Fitting a nanobody to a Pseudomonas lipoprotein

How does a binder cover a surface where aromatic and aliphatic side chains lie among threonines, glutamines, exposed backbone and a lysine? Burying nonpolar groups is generally favorable, but each polar group taken out of water needs a new partner. That was the problem posed by a site on a lipoprotein from the Pseudomonas syringae group. All structures and binding effects described here were computed, not measured.

The target sequence, possibly one domain of the protein: MEFSGWAIDTANQDAPKEIRLRLSGYKGTPTTFKDPVIVDRPDLVKVFNNEKLLKTGFALKADLSPLESGGYSVVIEIPGTTSSTLCQTKVLLVIE

The starting nanobody (VHH): EVQLVESGGGLVQAGGSLRLSCVASGITLSDSTLAWYRQPPGNERDWVATILPYGTLYADSVKGRFTVSRDNAKNTLYLQMNSLEPEDTATYYCWDLDRSIWGQGTLVTVSS

Predicted complex (target, then binder):
């Protein structure tokens, strides 16, 4: 399954150094997917008048076959030096 | 239909403060990326500040003086402007990134 979007490191007003996707089920440890394809976003550079925001888009193919059936929350993670920023999306993923 | 309506503009002395409001209808602000822009007289529209679900961004010229916030219960975006300078004189616009929708603007005049 492919997930796509964009994210900004708001603390530094910069493109994130790393983007991860978390899928959180009813219980257990969240499943994390790493290393998306980075997509240039010149439109966001214009919107925010900030050349540092060029590499803020992402696309990630995730293999969901190891996941149990159920509902999953989709969270974008931006790792930081001391803590991660988590963007809880409105997406509910259902694996049947 | 989706509408954005700005208010709170007016005449203020340099060093003063104003709070602008942008009331939204037809969208849910908590899920949205919303921005303030301003257009000084005779100039292009400049980005001022943005609120994301997970953080805020500010133009360098307003950092430390302006604060963007929202009240989800009132579906309203705010811009608190402190330590106003004559260079802040502009029409201020609220903008929805995802829908590319602008409000009508509210005029702020800062006199010296």
């Amino acid at each position: 399954m492919e997930f796509s979007g964009w994210a900004i490191d708001t603390a530094n007003q910069d493109a994130p150094k790393e983007i991860r996707l978390r899928l959180s089920g009813y219980k257990g440890t969240p499943t994390t997917f790493k290393d998306p394809v980075i997509v240039d976003r010149p439109d966001l550079v214009k919107v925010f008048n900030n050349e540092k925001l060029l590499k803020t888009g992402f696309a990630l193919k995730a293999d969901l076959s190891p996941l149990e059936s159920g509902g999953y929350s989709v969270v974008i993670e931006i790792p930081g030096t001391t803590s991660s920023t988590l963007c809880q999306t409105k997406v509910l993923l259902v694996i049947e | 239909e989706v509408q954005l309506v700005e208010s709170g503009g007016g005449l203020v002395q340099a060093g003063g403060s104003l709070r602008l409001s942008c009331v939204a209808s037809g969208i849910t602000l908590s899920d949205s990326t919303l921005a303030w822009y301003r257009q000084p007289p005779g100039n292009e529209r400049d980005w001022v500040a943005t609120i994301l679900p997970y953080g805020t961004l500010y133009a360098d010229s307003v950092k430390g003086r302006f604060t963007v916030s929202r009240d989800n219960a009132k579906n309203t975006l705010y811009l608190q402007m402190n330590s106003l300078e004559p260079e802040d004189t502009a029409t201020y616009y609220c903008w929805d990134l995802d829908r590319s929708i602008w409000g009508q603007g509210t005029l702020v005049t800062v006199s010296s």

Numbering is sequential along each chain and follows no antibody scheme. In the starting model, the binder's CDR1 loop met target K90, CDR2 spread across target residues including W6, I8, T10, F48 and C87, and CDR3 lay against target W6 and V47. From the framework, W47 rested on target F48 and Y37 hydrogen-bonded to the backbone of target V47. In each round, a script made replacements in the best design so far, called the parent sequence.

Round 1 tried T50I in CDR2, where threonine lay against F48 in a target helix. The replacement was predicted to be severely damaging, and the parent sequence stayed. The variant could not be placed reliably on the target, so any explanation is tentative, but the extra bulk or the missing hydroxyl may have mattered.

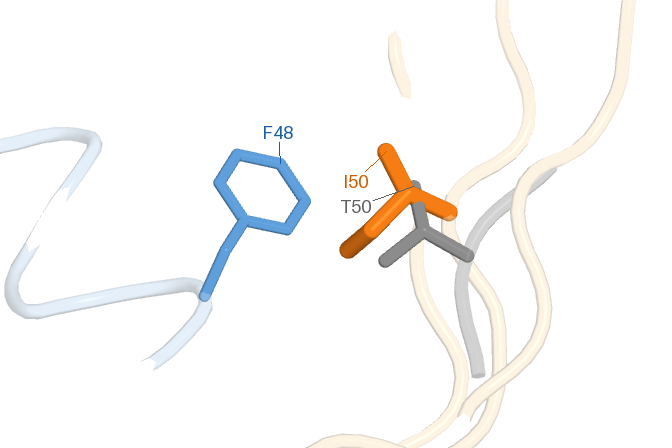
T50I beside target F48, with the old side chain in gray, the new one in orange and the target residue in blue. Each close-up shows one of several predicted models, with close polar atoms joined by dashes; the text goes by what most predictions agree on, which may be fewer bonds.

Round 2 made L97F in CDR3, where leucine touched target W6 and V47. Computed binding went up, and F97 was carried forward. The phenylalanine kept both contacts and also reached target L44 and F48, suggesting that its ring covered this hydrophobic patch more fully.

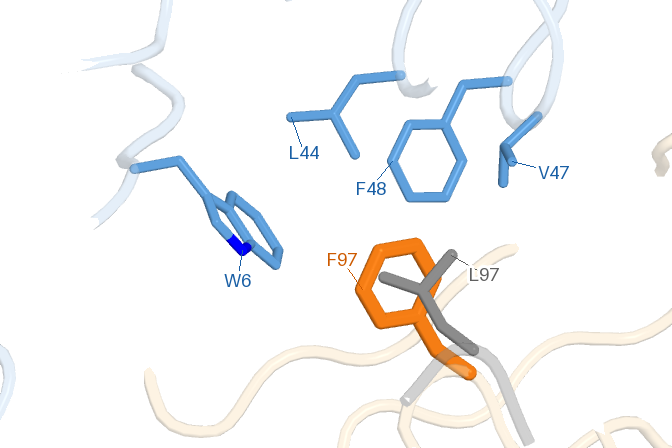
L97F with target W6, L44, V47 and F48.

Round 3 introduced Y54D in CDR2. The tyrosine hydrogen-bonded to the backbone of target I8 and lay against T10, T85 and C87. The variant scored far below the parent sequence and was dropped. No dependable complex emerged, plausibly because a short, charged aspartate could not fill the ring's place and would be costly to bury.

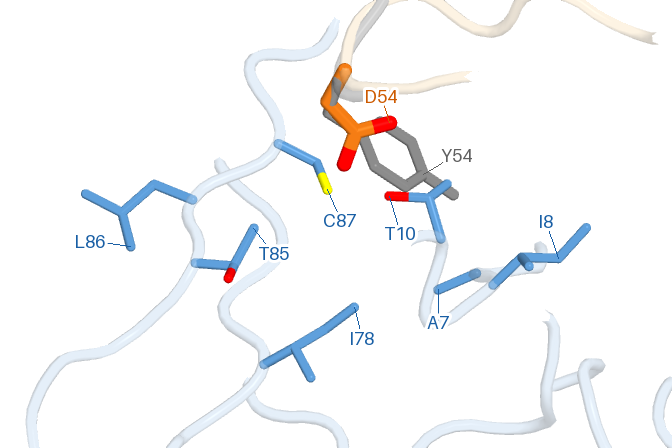
Y54D among target residues including I8, T10, T85 and C87.

Round 4 combined S30E, D31G and S32E in CDR1. Neither serine had a steady partner, while D31 touched target K90. Predicted binding was stronger, and all three replacements entered the parent sequence. E32 formed a salt bridge with K90, G31 only grazed it, and E30 made no lasting contact. The new charge pair was a plausible contributor, though this round alone could not divide the credit.

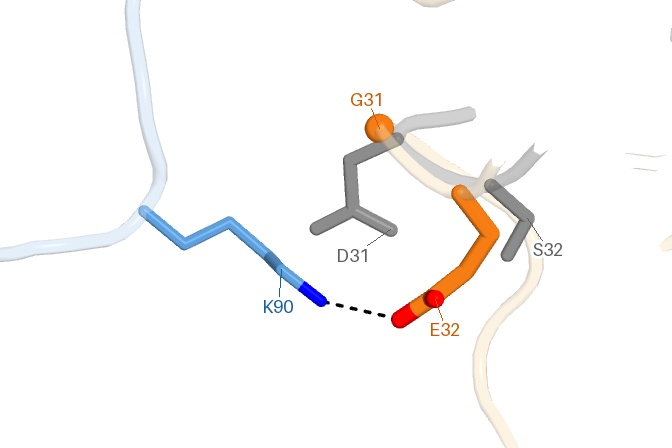
D31G and S32E near target K90.

Round 5 tested T56V at a CDR2 position that only brushed target T10 and Q13. Computed binding went down, so threonine stayed. Valine brushed the same residues, and the contacts did not explain the loss.

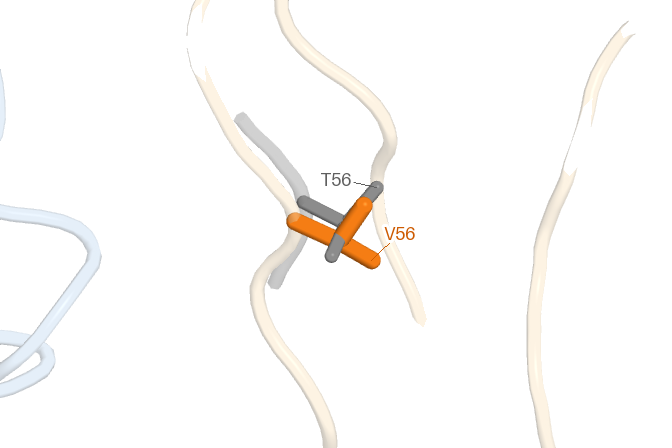
T56V, with no target residue near enough to be drawn.

In round 6, L52W changed a CDR2 leucine that rested on target W6. Predicted binding was far weaker, and the replacement was discarded. The model found no convincing arrangement for the pair, perhaps because the large indole did not fit a space that suited leucine.

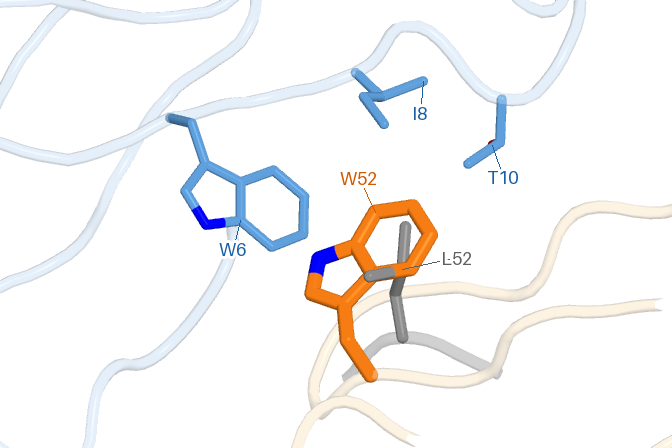
L52W with target W6, I8 and T10.

Round 7 made P53Q in CDR2, where proline had only a glancing contact with target C87. This was predicted to be advantageous, and Q53 joined the parent sequence. Glutamine lay along target C87 and Q88 and hydrogen-bonded to the Q88 backbone. Its reach and amide group probably suited this strand well enough to offset a side effect: binder R99 now sat near target K90, another positive charge.

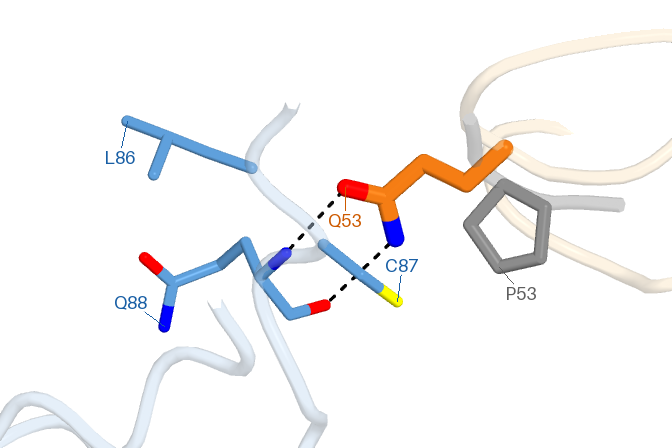
P53Q alongside target L86, C87 and Q88.

Round 8 brought L52R, Y54R and G55D into CDR2. L52 touched target W6, G55 skimmed T10, and Y54 held its earlier partners, which by now also included target I78. The variant scored far below the parent sequence and was set aside. It had no trustworthy placement, and putting charges on a largely uncharged surface was a likely cause, although no single replacement could be blamed.

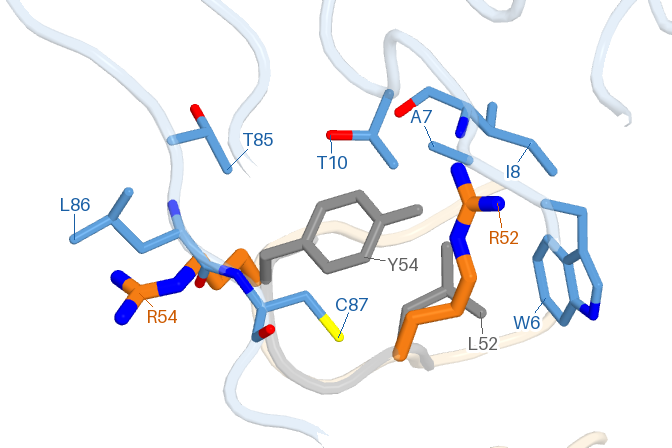
Y54R and L52R laid onto the earlier design's pose, with target residues including W6, I8, T10 and C87.

Round 9 combined T50D, L57I and Y58R, also in CDR2. T50 touched target F48, L57 lay against I8, T10, Q13 and F48, and the Y58 backbone hydrogen-bonded to target Q13. Computed binding went down sharply, and none was kept. No reliable complex was available to inspect. A charge beside F48 or altered branching at position 57 could have contributed.

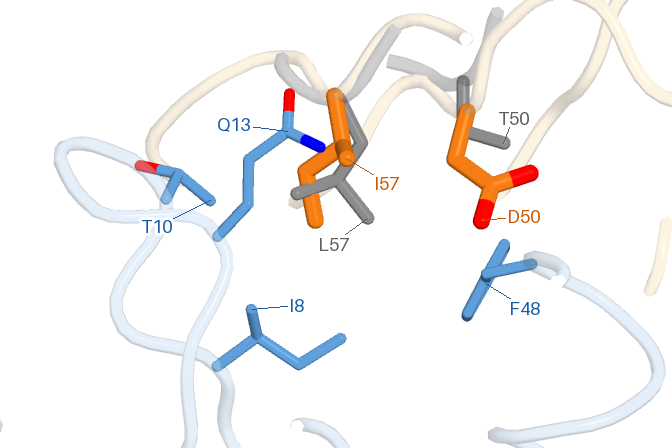
L57I and T50D laid onto the earlier design's pose, with target I8, T10, Q13 and F48.

Round 10 tried W95M in CDR3, where tryptophan leaned on target V47. Predicted binding was weaker, so W95 remained. Methionine found no steady partner, binder Y37 lost its hydrogen bond to V47, and F97 lost contact with target F48. The broad, rigid ring may have helped seat its neighbors against the helix.

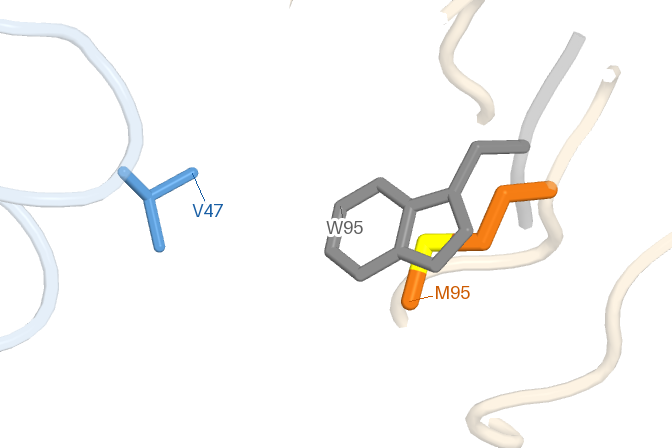
W95M next to target V47.

Round 11 made Y54M, replacing the ring that spanned target I8, T10, I78, T85 and C87. The change was predicted to be highly damaging and was not retained. Methionine kept C87 and made a backbone hydrogen bond to T10, which binder L52 now touched too, but the I8 hydrogen bond and the packing against I78 and T85 disappeared. Hydrophobic character alone seemed insufficient here.

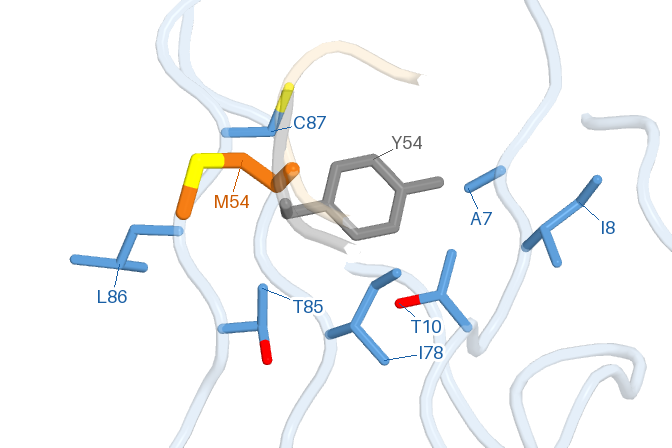
Y54M among target residues including I8, T10, I78, T85 and C87.

In round 12, E32S restored the original serine in place of the glutamate paired with target K90. The variant scored below the parent sequence, and E32 stayed. Serine scarcely reached the lysine, and binder F97 also slipped off target F48. This reversal isolated one part of round 4 and supported a contribution from E32, probably through its salt bridge.

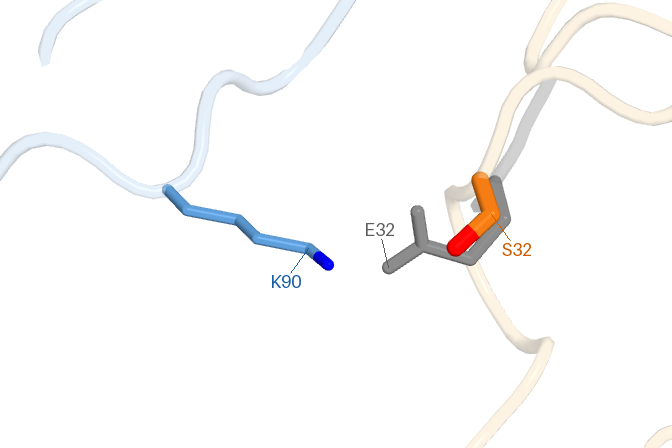
E32S near target K90.

Round 13 tested L52N at the leucine lying on target W6. Predicted binding was much weaker, and leucine was retained. The model could not settle on a complex. Asparagine is close to leucine in size but polar, so, taken with L52W, the result suggested a need for both moderate size and nonpolar character.

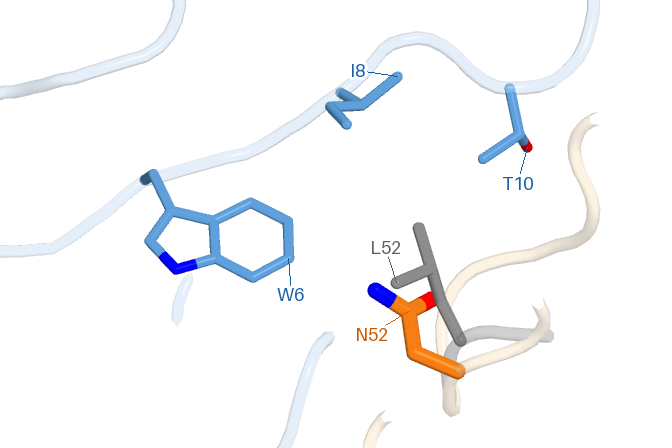
L52N laid onto the earlier design's pose, with target W6, I8 and T10.

Round 14 made Y54W, exchanging the tyrosine that bonded to target I8 and packed between T10, I78, T85 and C87 for another aromatic. Computed binding went down steeply, and tyrosine stayed. Tryptophan kept the I8 bond and the T85 and C87 contacts, reached target W6 and made a backbone hydrogen bond to T10. It no longer packed against T10 or I78, however, and binder Q53 lost C87, while R99 moved away from target K90. With aspartate and methionine also disfavored, tyrosine's particular shape appeared to matter.

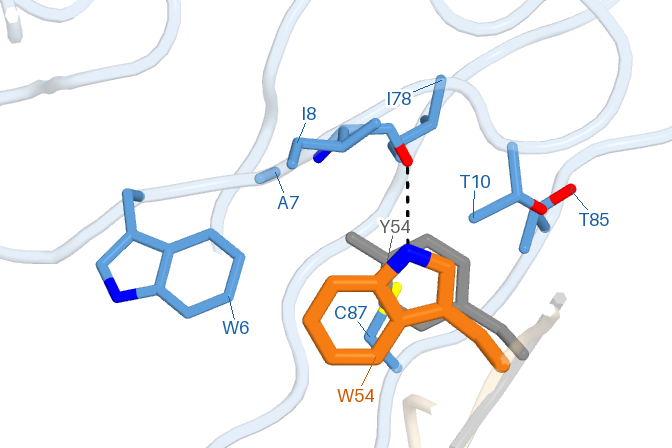
Y54W among target residues including W6, I8, I78, T85 and C87.

Round 15 introduced F97Q where phenylalanine covered target W6, L44, V47 and F48. It scored far below the parent sequence and was rejected. Glutamine made only faint contact with W6, and binder Y37 and W95 both lost their hold on target V47. A flexible amide was probably a poor cover for this nonpolar patch.

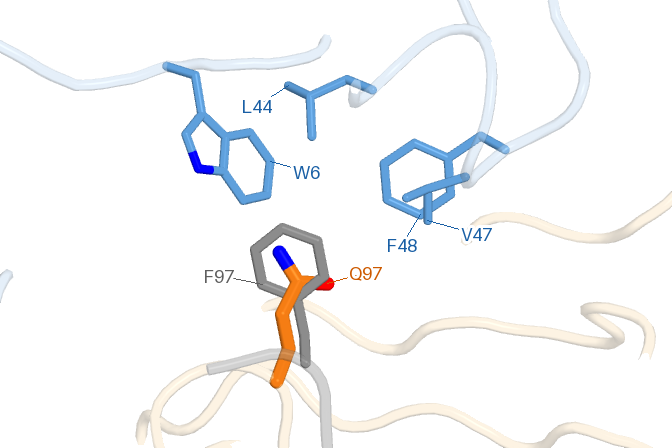
F97Q with target W6, L44, V47 and F48.

Round 16 changed all three loops with E32N, G55A and F97Y. E32 paired with target K90, G55 skimmed T10, and F97 sat on the patch around target W6 and V47. The set was predicted to be severely damaging and was dropped. No credible binding geometry emerged. The lost charge, the added methyl and a hydroxyl on a hydrophobic surface were all possible causes.

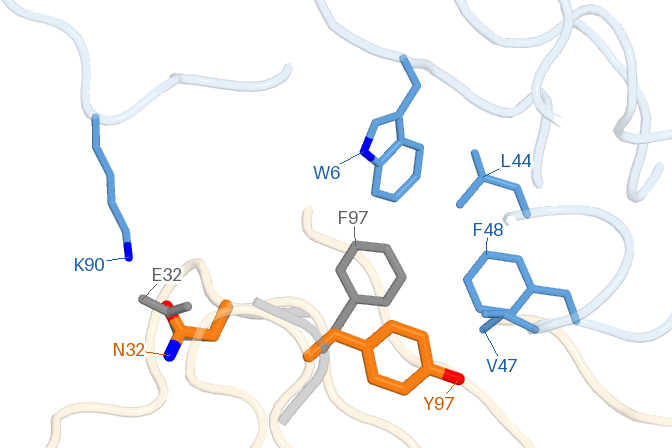
F97Y and E32N laid onto the earlier design's pose, with target W6, L44, V47, F48 and K90.

Round 17 combined L57Y, Y58L and F97Y. L57 touched target I8, T10, Q13 and F48, Y58 bonded through its backbone to Q13, and F97 occupied its hydrophobic patch. Predicted binding was far weaker, leaving the parent sequence unchanged. The variant's placement was uncertain. F97Y was shared with the previous round but had not been tested alone, and crowding at position 57 was also plausible.

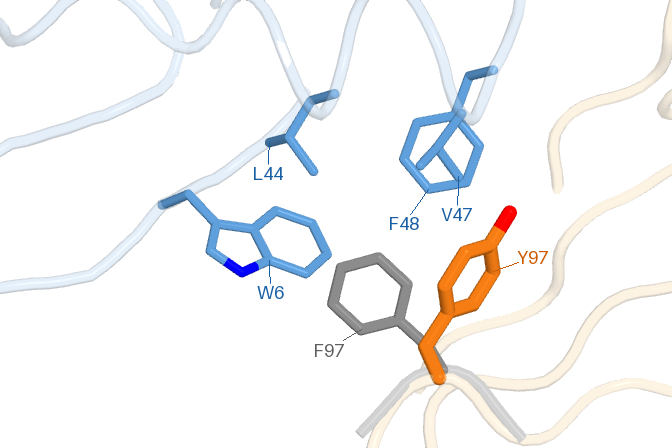
F97Y laid onto the earlier design's pose, with target W6, L44, V47 and F48.

Round 18 made T56P, Y58S and R99L. T56 brushed target T10 and Q13, Y58 had its backbone bond to Q13, and R99 in CDR3 lay near target K90. Computed binding went down a long way, and the set was discarded. Yet P56 and S58 preserved the old contacts, L99 removed the like-charge pairing without finding a partner, and binder L52 gained target I8 and T10. The contacts did not account for this result.

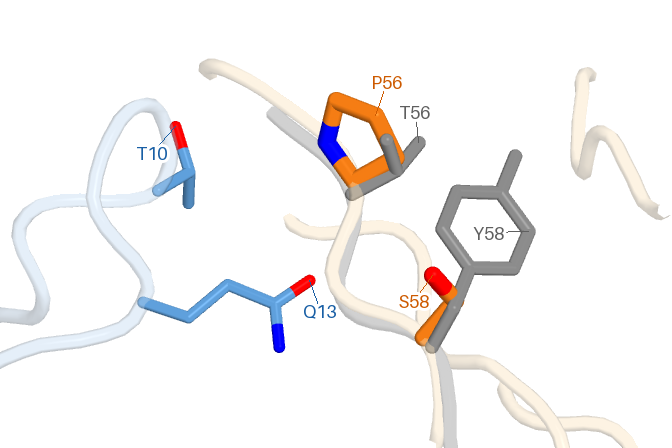
Y58S and T56P with target T10 and Q13.

Round 19 repeated T50I on the updated parent sequence, where threonine still touched target F48. The variant scored far below it and was not kept. This time a complex could be modelled: isoleucine touched target F48 and L53, while binder T33, W47 and L52 gained target W6, N50 and I8, respectively. However, binder L57 lost target T10 and F48, and Q53 no longer packed against target Q88. The larger side chain may have shifted CDR2 out of a better fit.

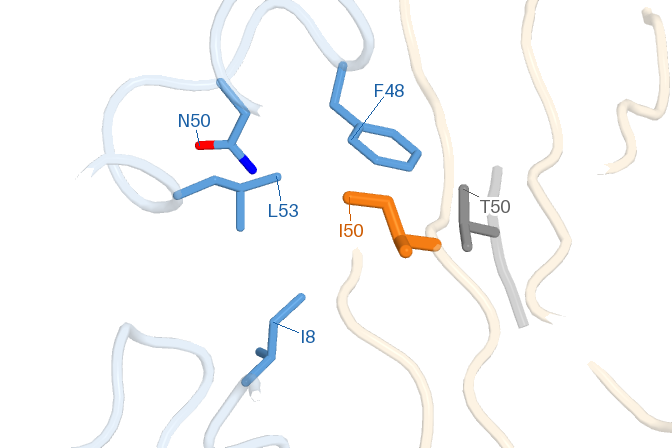
T50I with target I8, F48, N50 and L53.

The best design overall carried S30E, D31G, S32E, P53Q and L97F. Its predicted binding was far stronger than that of the starting nanobody, and its interface was modelled with confidence.

The final sequence: EVQLVESGGGLVQAGGSLRLSCVASGITLEGETLAWYRQPPGNERDWVATILQYGTLYADSVKGRFTVSRDNAKNTLYLQMNSLEPEDTATYYCWDFDRSIWGQGTLVTVSS

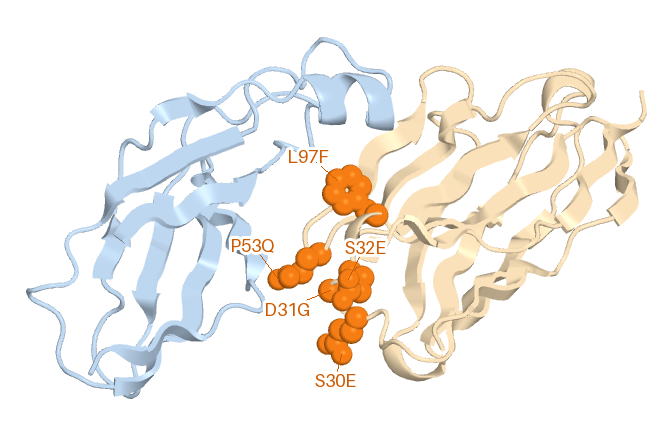
The whole final complex, with the target in pale blue, the binder in pale orange and side chains that differ from the start as orange spheres.

Against this target, the predictions favored a closely fitted nonpolar core with specific polar partners around it. In the binder's CDR3, that meant phenylalanine at 97 over target W6, L44, V47 and F48, supported by tryptophan at 95. In CDR2, it meant tyrosine at 54 to pack and bond to the target I8 backbone, a medium-sized nonpolar leucine at 52 against target W6, and a small threonine at 50 beside target F48. Glutamine at 53 suited the target Q88 backbone, and a negatively charged glutamate at 32 suited target K90. Binder Y37, W47, L57 and Y58 completed the interface, though none was tested alone, and threonine was preferred to valine at 56.

The predictions argued against extra bulk at 50, 52 or 54, polar amides at 52 or 97, a charge at 54, and flexible chains in place of the rings at 54, 95 and 97. New contacts alone were a poor guide, since several variants gained them while their predicted binding became much weaker.